# Reading the interface of a minibinder against heme oxygenase

The starting design is an 89-residue helical minibinder, modelled against the staphylobilin-producing heme oxygenase of a Planctomycetota bacterium.

Target sequence: MFIVMNRFQVTPGREQDFMDAFMGRARAIDSVPGFLGLDMLKPQGAGAFISLTRWASEEDFVAWTKSDAFKQGHARRHPGMFQGPPVLEQYQVFDSTFEKGD

Starting design: SSKEEAIRKVIELIREGLRRYGINYPGFTPEALRRMFNRIREVLKRTGFKDKESLIEALFDRLDEIVGGSKDLRRVLIAFIISLYYYLP

Modelled complex:
């Protein structure tokens, strides 16, 4: 299992706008091969908003980044919402207590 | 030209991102990074991009050529290209 975390630097005062924009997103990712799930994380103190995606493999994630589904999910513009580029981190899961597809 | 300025700006954004992350992958030699930036410059000079979306698409379309088979460079460049979708106006 492969996990991708995208850490957003949301402009102070735009937090609700970010959450609203995400909840209104195109859901093309839901049908992508190897996609296992998405959690959107709101910081409970200092920290970034995080999109956490779970993939069956790294190759499935890379294939998605090249797909029309990816382009559709990233078509919207959000001027002023971010203070800087998001920080994307990629993880190979080496142990998990979750069953595949939970 | 405006095309050359756009290319220079993208390369500077990637350099800034690499400095910010403190990347420690074994494949990140000064020579490997220089080759990657030269290939990015070459790809963007040859593309007919007219906006940032077509510029970003050109980088994705030629990703494997740019990184020269380095899995570590591919991971970092993918992360940066995804960031461009969110950050660029």

All structures and binding outcomes here are computed, not measured.

The binder's helix 4 supplies most of the interface. Its I78, A79 and I82 cover a hydrophobic patch formed by target F61, V62, F70 and L88. At one end R75 pairs with target E58, and at the other Y85, Y86 and Y87 reach the target's loops. Helices 1 and 3 add flanking contacts. Throughout, residues belong to the binder unless marked as the target's.

## Y21→D + F60→V + I78→M

Y21 in helix 1 rests on target V87, F60 in helix 3 on target T65 and F70, and I78 on target F61 and V62. With these substitutions, predicted affinity falls far below that of the start, which remains the running best.

No reliable pose emerges. Disturbing three packing sites at once probably costs too much, though their shares cannot be separated.

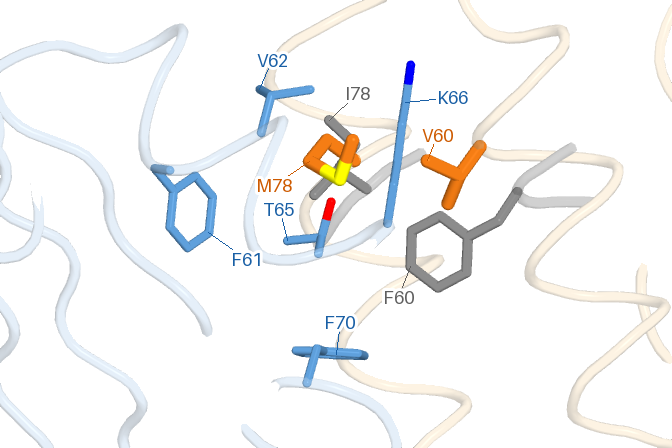
I78→M and F60→V near target F61, V62, T65 and F70, with old side chains gray, new ones orange and target residues blue. Here and below, any dashes link polar atoms that lie close in one sampled model; a bond that most other predictions lack is treated as absent in the text.

## Y87→L

Y87, at the end of helix 4, lies against target G84 and P85. The binder bearing Y87→L is predicted to engage the target about as tightly as the running best does, and is not kept.

Leucine touches the same residues, suggesting that this contact needs no aromatic ring. Nearby, S83 trades its hydrogen bond to the backbone of target P86 for contact with target P85.

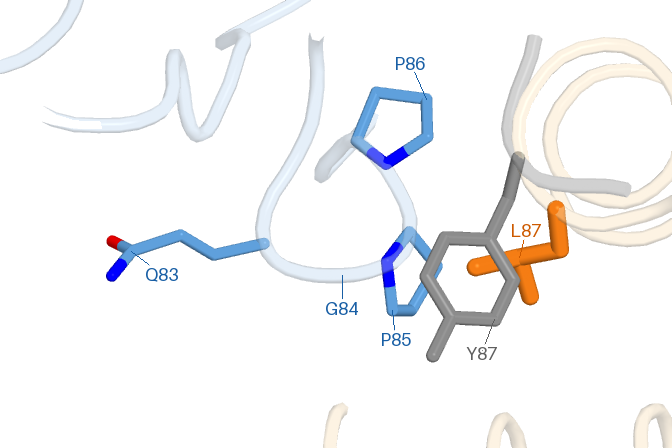
Y87→L beside target Q83, G84, P85 and P86.

## Y85→L

Y85 in helix 4 leans on target F70 and H74. With Y85→L applied, predicted binding is enhanced, and this variant becomes the running best.

Leucine keeps both partners, while salt bridges appear elsewhere: binder K71 with target E59, and binder R74 with target E58 and E59. The smaller side chain may let this particular design settle closer to the acidic pair.

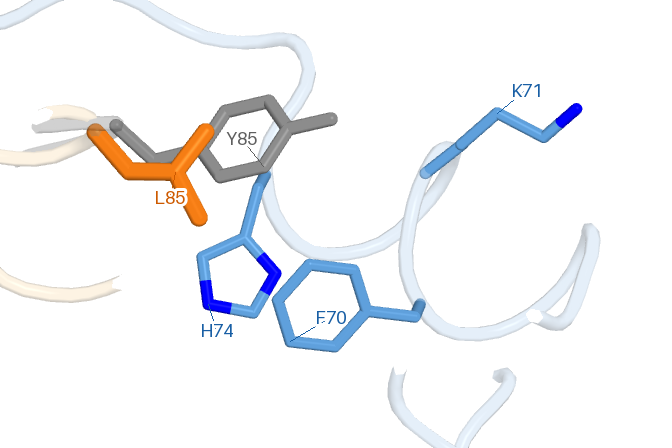
Y85→L beside target F70, K71 and H74.

## E57→K + R74→M + S83→N

E57 in helix 3 pairs with target K71, R74 bridges target E58 and E59, and S83 bonds to the backbone of target P86. Against the running best, this combination is predicted to make a poorer binder.

N83 preserves the hydrogen bond, but K57 only grazes the target's lysine, M74 finds no lasting partner, and binder K71 loses its salt bridge. Lost charge pairing is the likely cost.

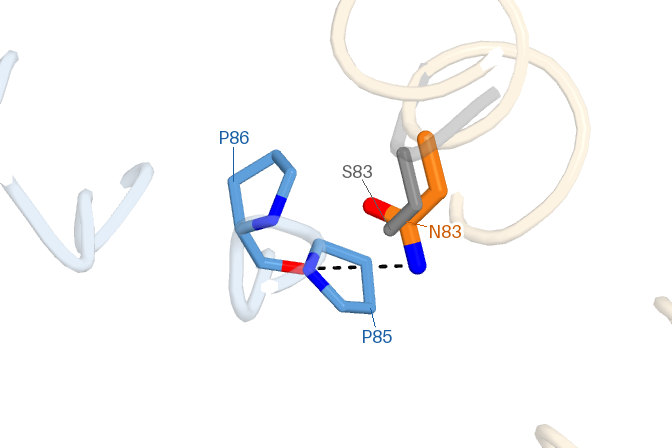
S83→N beside target P85 and P86.

## R75→E

R75 forms a salt bridge with target E58 and both packs against target Q90 and shares a backbone hydrogen bond with it. As a variant of the running best, R75→E is a far weaker binder in the prediction.

The binder no longer docks convincingly. Glutamate presumably forfeits arginine's reach and pairing while bringing negative charge toward an acidic surface.

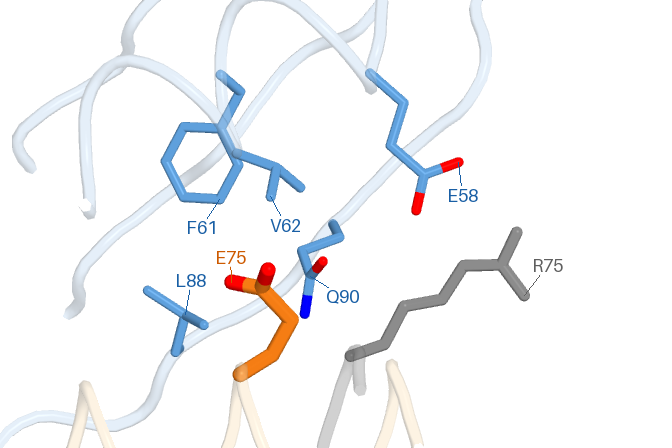
R75→E among target E58, F61, V62, L88 and Q90.

## R15→Q + D64→E + L85→Y

R15 in helix 1 has no steady partner, D64 in helix 3 pairs with target K66, and L85 touches target F70 and H74. Computed affinity decreases relative to the running best.

Y85 retains both contacts, but E64 hardly meets target K66, and binder K71 loses its bridge. Glutamate's extra length may spoil the pairing despite its unchanged charge, although this variant does not isolate it.

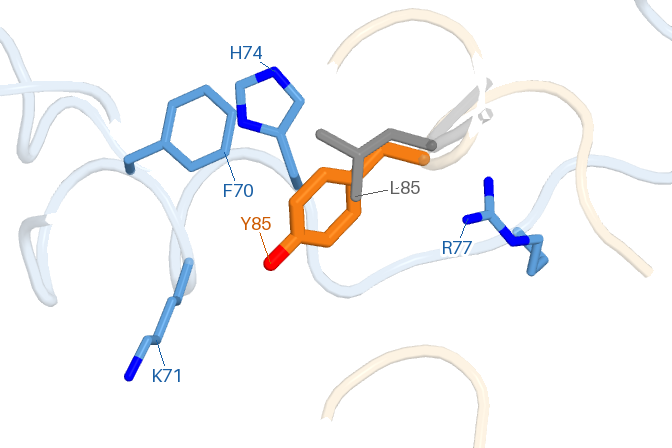
L85→Y beside target F70, K71, H74 and R77.

## Y21→F + L55→M

In the running best, Y21 touches target V87 and hydrogen-bonds to the backbone of target L88. L55 in helix 3 makes no regular contact. The modelled binder bearing both substitutions engages the target about as tightly, and neither is carried forward.

F21 keeps the packing without the bond, so the ring seems to matter more than its hydroxyl.

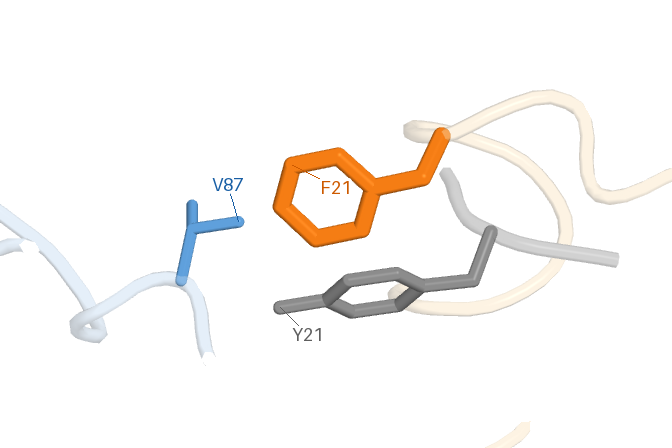
Y21→F beside target V87, with the old binder laid onto the new pose.

## R20→A + I82→L

R20 in helix 1 only brushes target P85, whereas I82 sits on target F70 and L88. With both substitutions applied, predicted binding is greatly reduced.

There is no trustworthy pose to inspect. I82→L is the likelier cause given its central position: leucine has the same size but branches differently, which can matter in a snug site. R20→A may also contribute.

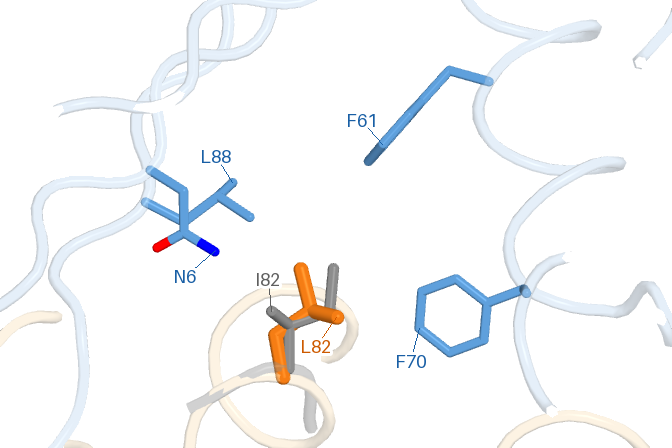
I82→L among target N6, F61, F70 and L88.

## K52→L + R74→P + R75→W

K52 in helix 3 lies against the like-charged target R77, while R74 and R75 hold the target's acidic pair. Against the running best, these substitutions are predicted to leave a much poorer binder.

Its placement becomes uncertain. Any relief of repulsion is probably outweighed by removing both arginines and putting proline, which lacks a backbone NH, into helix 4.

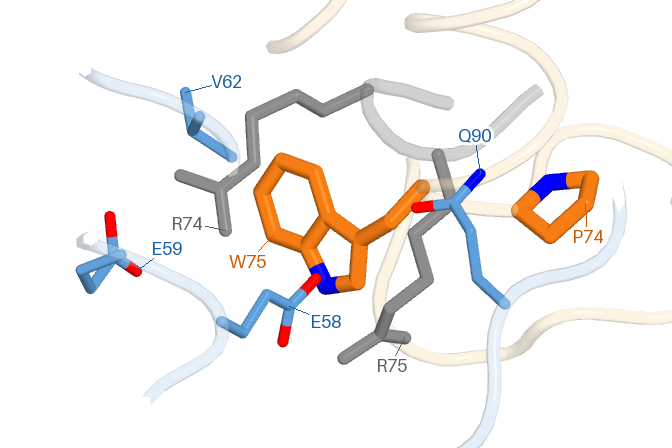
R75→W and R74→P near target E58, E59, V62 and Q90, with the variant laid onto the earlier design's pose.

## A79→F

The methyl group of A79, in helix 4, meets target L88. A79→F is predicted to be a far weaker binder than the running best.

No dependable complex results. Alanine probably allows the helix to approach the target's strand closely, leaving no room for a phenyl ring.

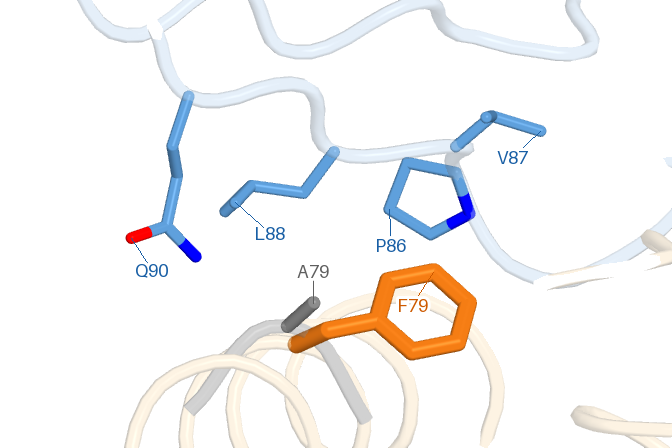
A79→F beside target P86, V87, L88 and Q90.

## R75→K + Y87→F

R75 engages target E58 and Q90, and Y87 lies on target G84 and P85. Predicted affinity drops sharply relative to the running best.

The pose is again unresolved. Since position 87 tolerated leucine, suspicion falls on lysine, which keeps the charge but lacks arginine's flat, multiply hydrogen-bonding guanidinium group.

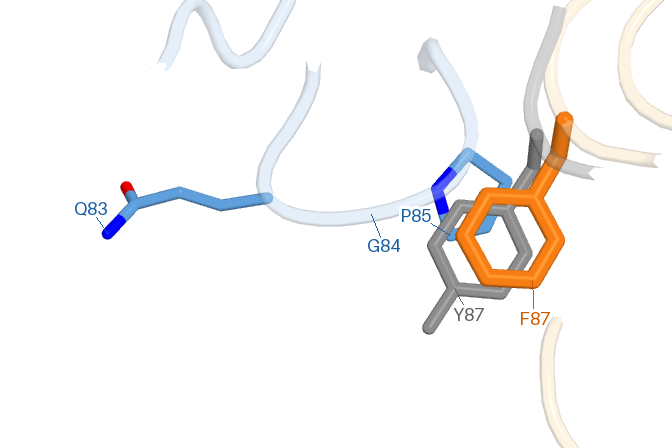
Y87→F beside target Q83, G84 and P85.

## F28→V + F60→L

F28 is a loop residue without a stable target contact, and F60 presses on target T65 and F70. The binder bearing this pair is predicted to engage the target more tightly, and becomes the running best.

L60 keeps both partners. I82 gains target F61 and Y87 gains target F82 and Q83, while S83 loses its hydrogen bond. A smaller residue at 60 may help helix 4 seat, although F28→V could share the credit.

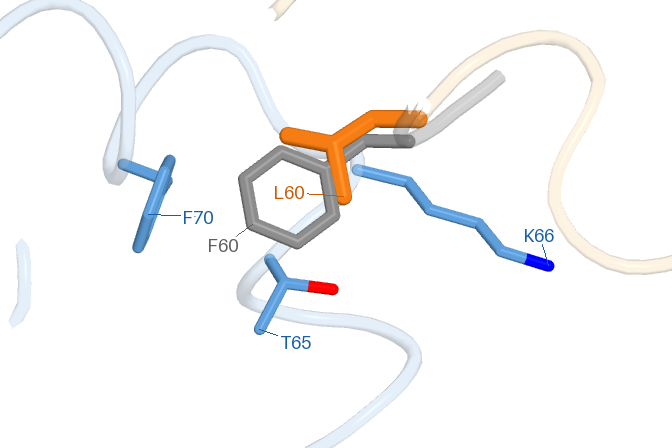
F60→L beside target T65, K66 and F70.

## L13→V + L85→K

L13 in helix 1 has no consistent target partner, and L85 covers target F70 and H74. With these applied, predicted binding is roughly maintained, and the running best stands.

K85 hydrogen-bonds to the backbone of target F70, and E53 picks up target H74. However, Y86 loses its hold on target H74 and F82, so gains and losses may cancel.

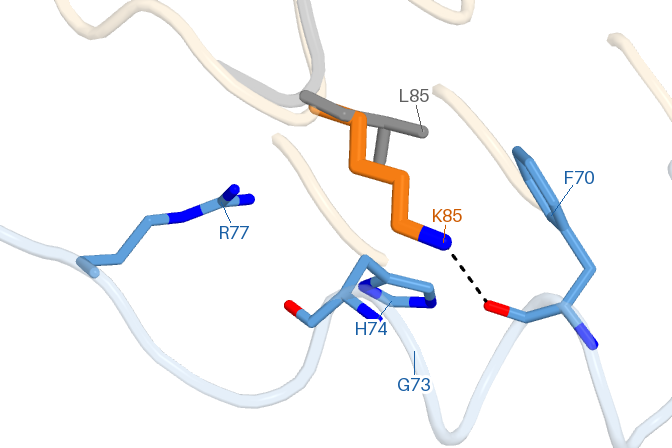
L85→K beside target F70, G73, H74 and R77.

## L63→S

L63 in helix 3 lies along target K66. Against the running best, L63→S is predicted to give a poorer binder.

Serine scarcely reaches the lysine. R74 loses both salt bridges and approaches the like-charged target K66, although D61 gains a bridge to target K71. Leucine's packing along the lysine's hydrocarbon stem probably helps position the binder.

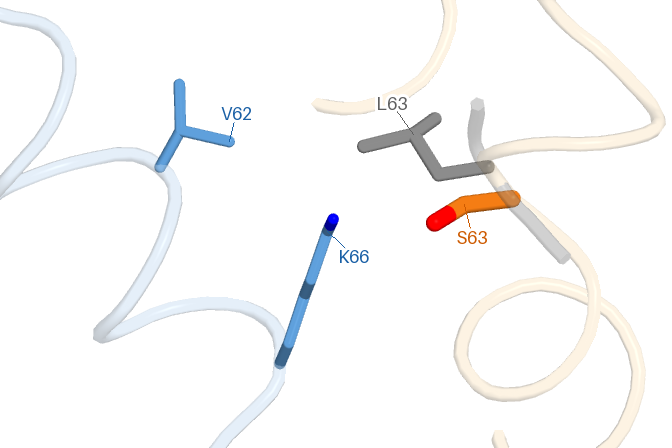
L63→S beside target V62 and K66.

## L85→Y

L85 still contacts target F70 and H74. As a variant of the running best, L85→Y is computed to be about equally effective, and is not adopted.

Tyrosine makes the same contacts. Leucine's earlier advantage therefore seems to depend on the surrounding design, which now carries V28 and L60.

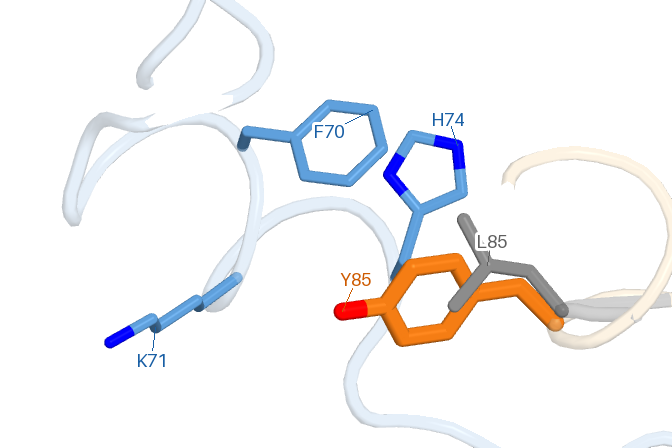
L85→Y beside target F70, K71 and H74.

## L60→I + L63→V + I78→T

L60 meets target T65 and F70, L63 meets target K66, and I78 meets target F61 and V62. Modelled affinity is far lower than for the running best.

I60 shifts from target T65 to K66, V63 disengages, and T78 gives up target V62. R74 also loses its salt bridges. Reshaping and shortening these side chains, while making one polar, probably loosens the whole patch.

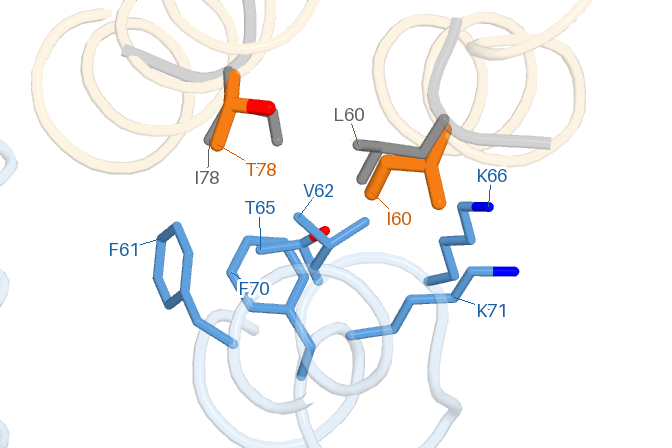
L60→I and I78→T among target F61, V62, T65, K66 and F70.

## L60→F + L85→Y

Both leucines touch target F70, with L60 also on target T65 and L85 on target H74. The binder bearing the two original aromatics is predicted to engage the target less tightly than the running best does.

Y85 keeps its partners, but F60 misses target F70, and R74 loses target E58. Because L85→Y alone changed little, the result suggests that leucine fits position 60 better.

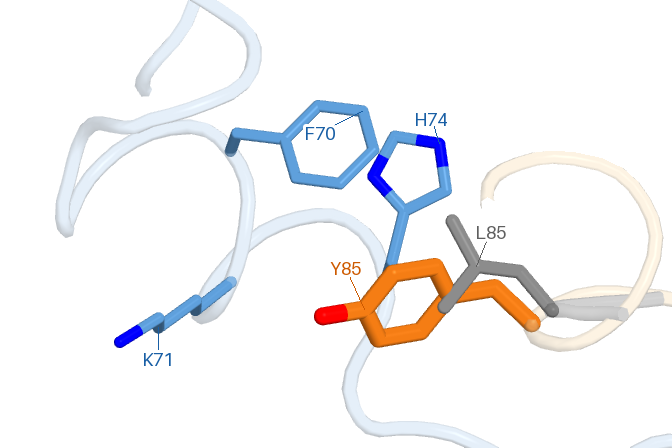
L85→Y near target F70, K71 and H74.

## N24→L + K45→R + L85→K

N24 in helix 1 and K45 in helix 2 make no persistent target contact, while L85 rests on target F70 and H74. With all three applied, predicted binding is enhanced, giving a new running best.

K85 hydrogen-bonds to the backbones of target F70, K71 and G73, where a target helix ends. Exposed carbonyls at such an end suit a positive amine, which may outweigh losses including the bond from Y86 to target H74. Yet lysine brought no gain alongside L13→V, so the accompanying substitutions seem to matter, in ways their contacts do not explain.

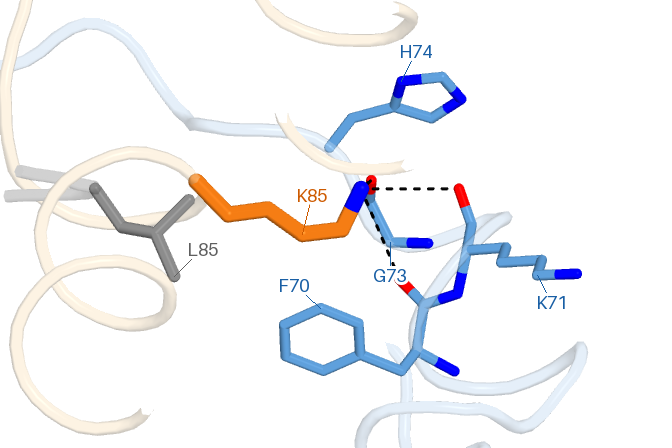
L85→K beside target F70, K71, G73 and H74.

## R20→M + L60→D + Y87→M

R20 skims target P85 through V87, L60 sits on target T65 and F70, and Y87 now touches target F8 and P86. Against the running best, this set is predicted to leave a much poorer binder.

Both methionines find packing partners, but D60 moves to target K66, and K85 loses its backbone hydrogen bonds. A carboxylate is probably ill suited to the site beside target F70, though it is not tested alone.

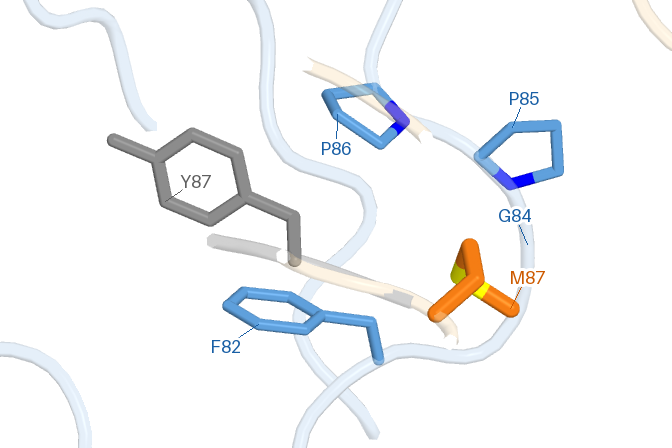
Y87→M near target F82, G84, P85 and P86, with the old binder laid onto the new pose.

## The final design and what the target wants

The overall best carries N24→L + F28→V + K45→R + F60→L + Y85→K. It is predicted to bind far better than the start, with a confidently modelled interface.

Final design: SSKEEAIRKVIELIREGLRRYGILYPGVTPEALRRMFNRIREVLRRTGFKDKESLIEALLDRLDEIVGGSKDLRRVLIAFIISLKYYLP

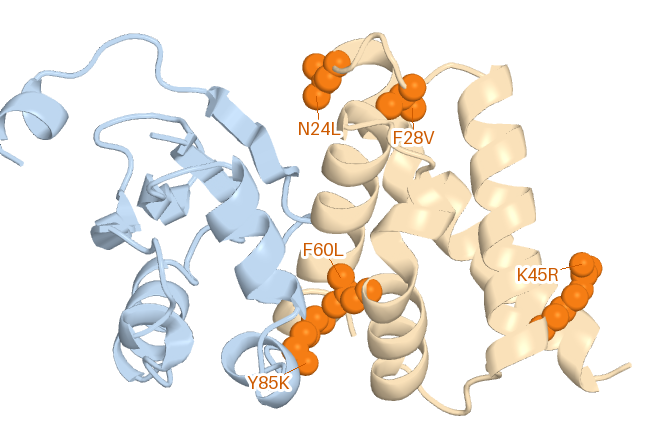
The final complex, with the target pale blue, the binder pale orange and side chains that differ from the start as orange spheres.

The predictions favor a closely fitted hydrophobic centre over target F61, V62, F70 and L88: a small residue at 79, leucine at 60 and probably isoleucines at 78 and 82, which were changed only in combinations. Leucine at 63 supports this centre against target K66.

Around it, they favor arginines at 74 and 75 facing the target's E58 and E59 patch, and probably aspartate at 64 opposite target K66. Lysine at 85 can bond to the end of the target's helix, though its benefit depends on context. Position 21 tolerates phenylalanine, and position 87 tolerates leucine.

The predictions disfavor bulk at 79, charge reversal at 75 and a small polar residue at 63, and less directly a negative charge at 60. Even conservative exchanges at 75 and 82 deserve caution, since this target appears to select for shape as well as charge and hydrophobicity.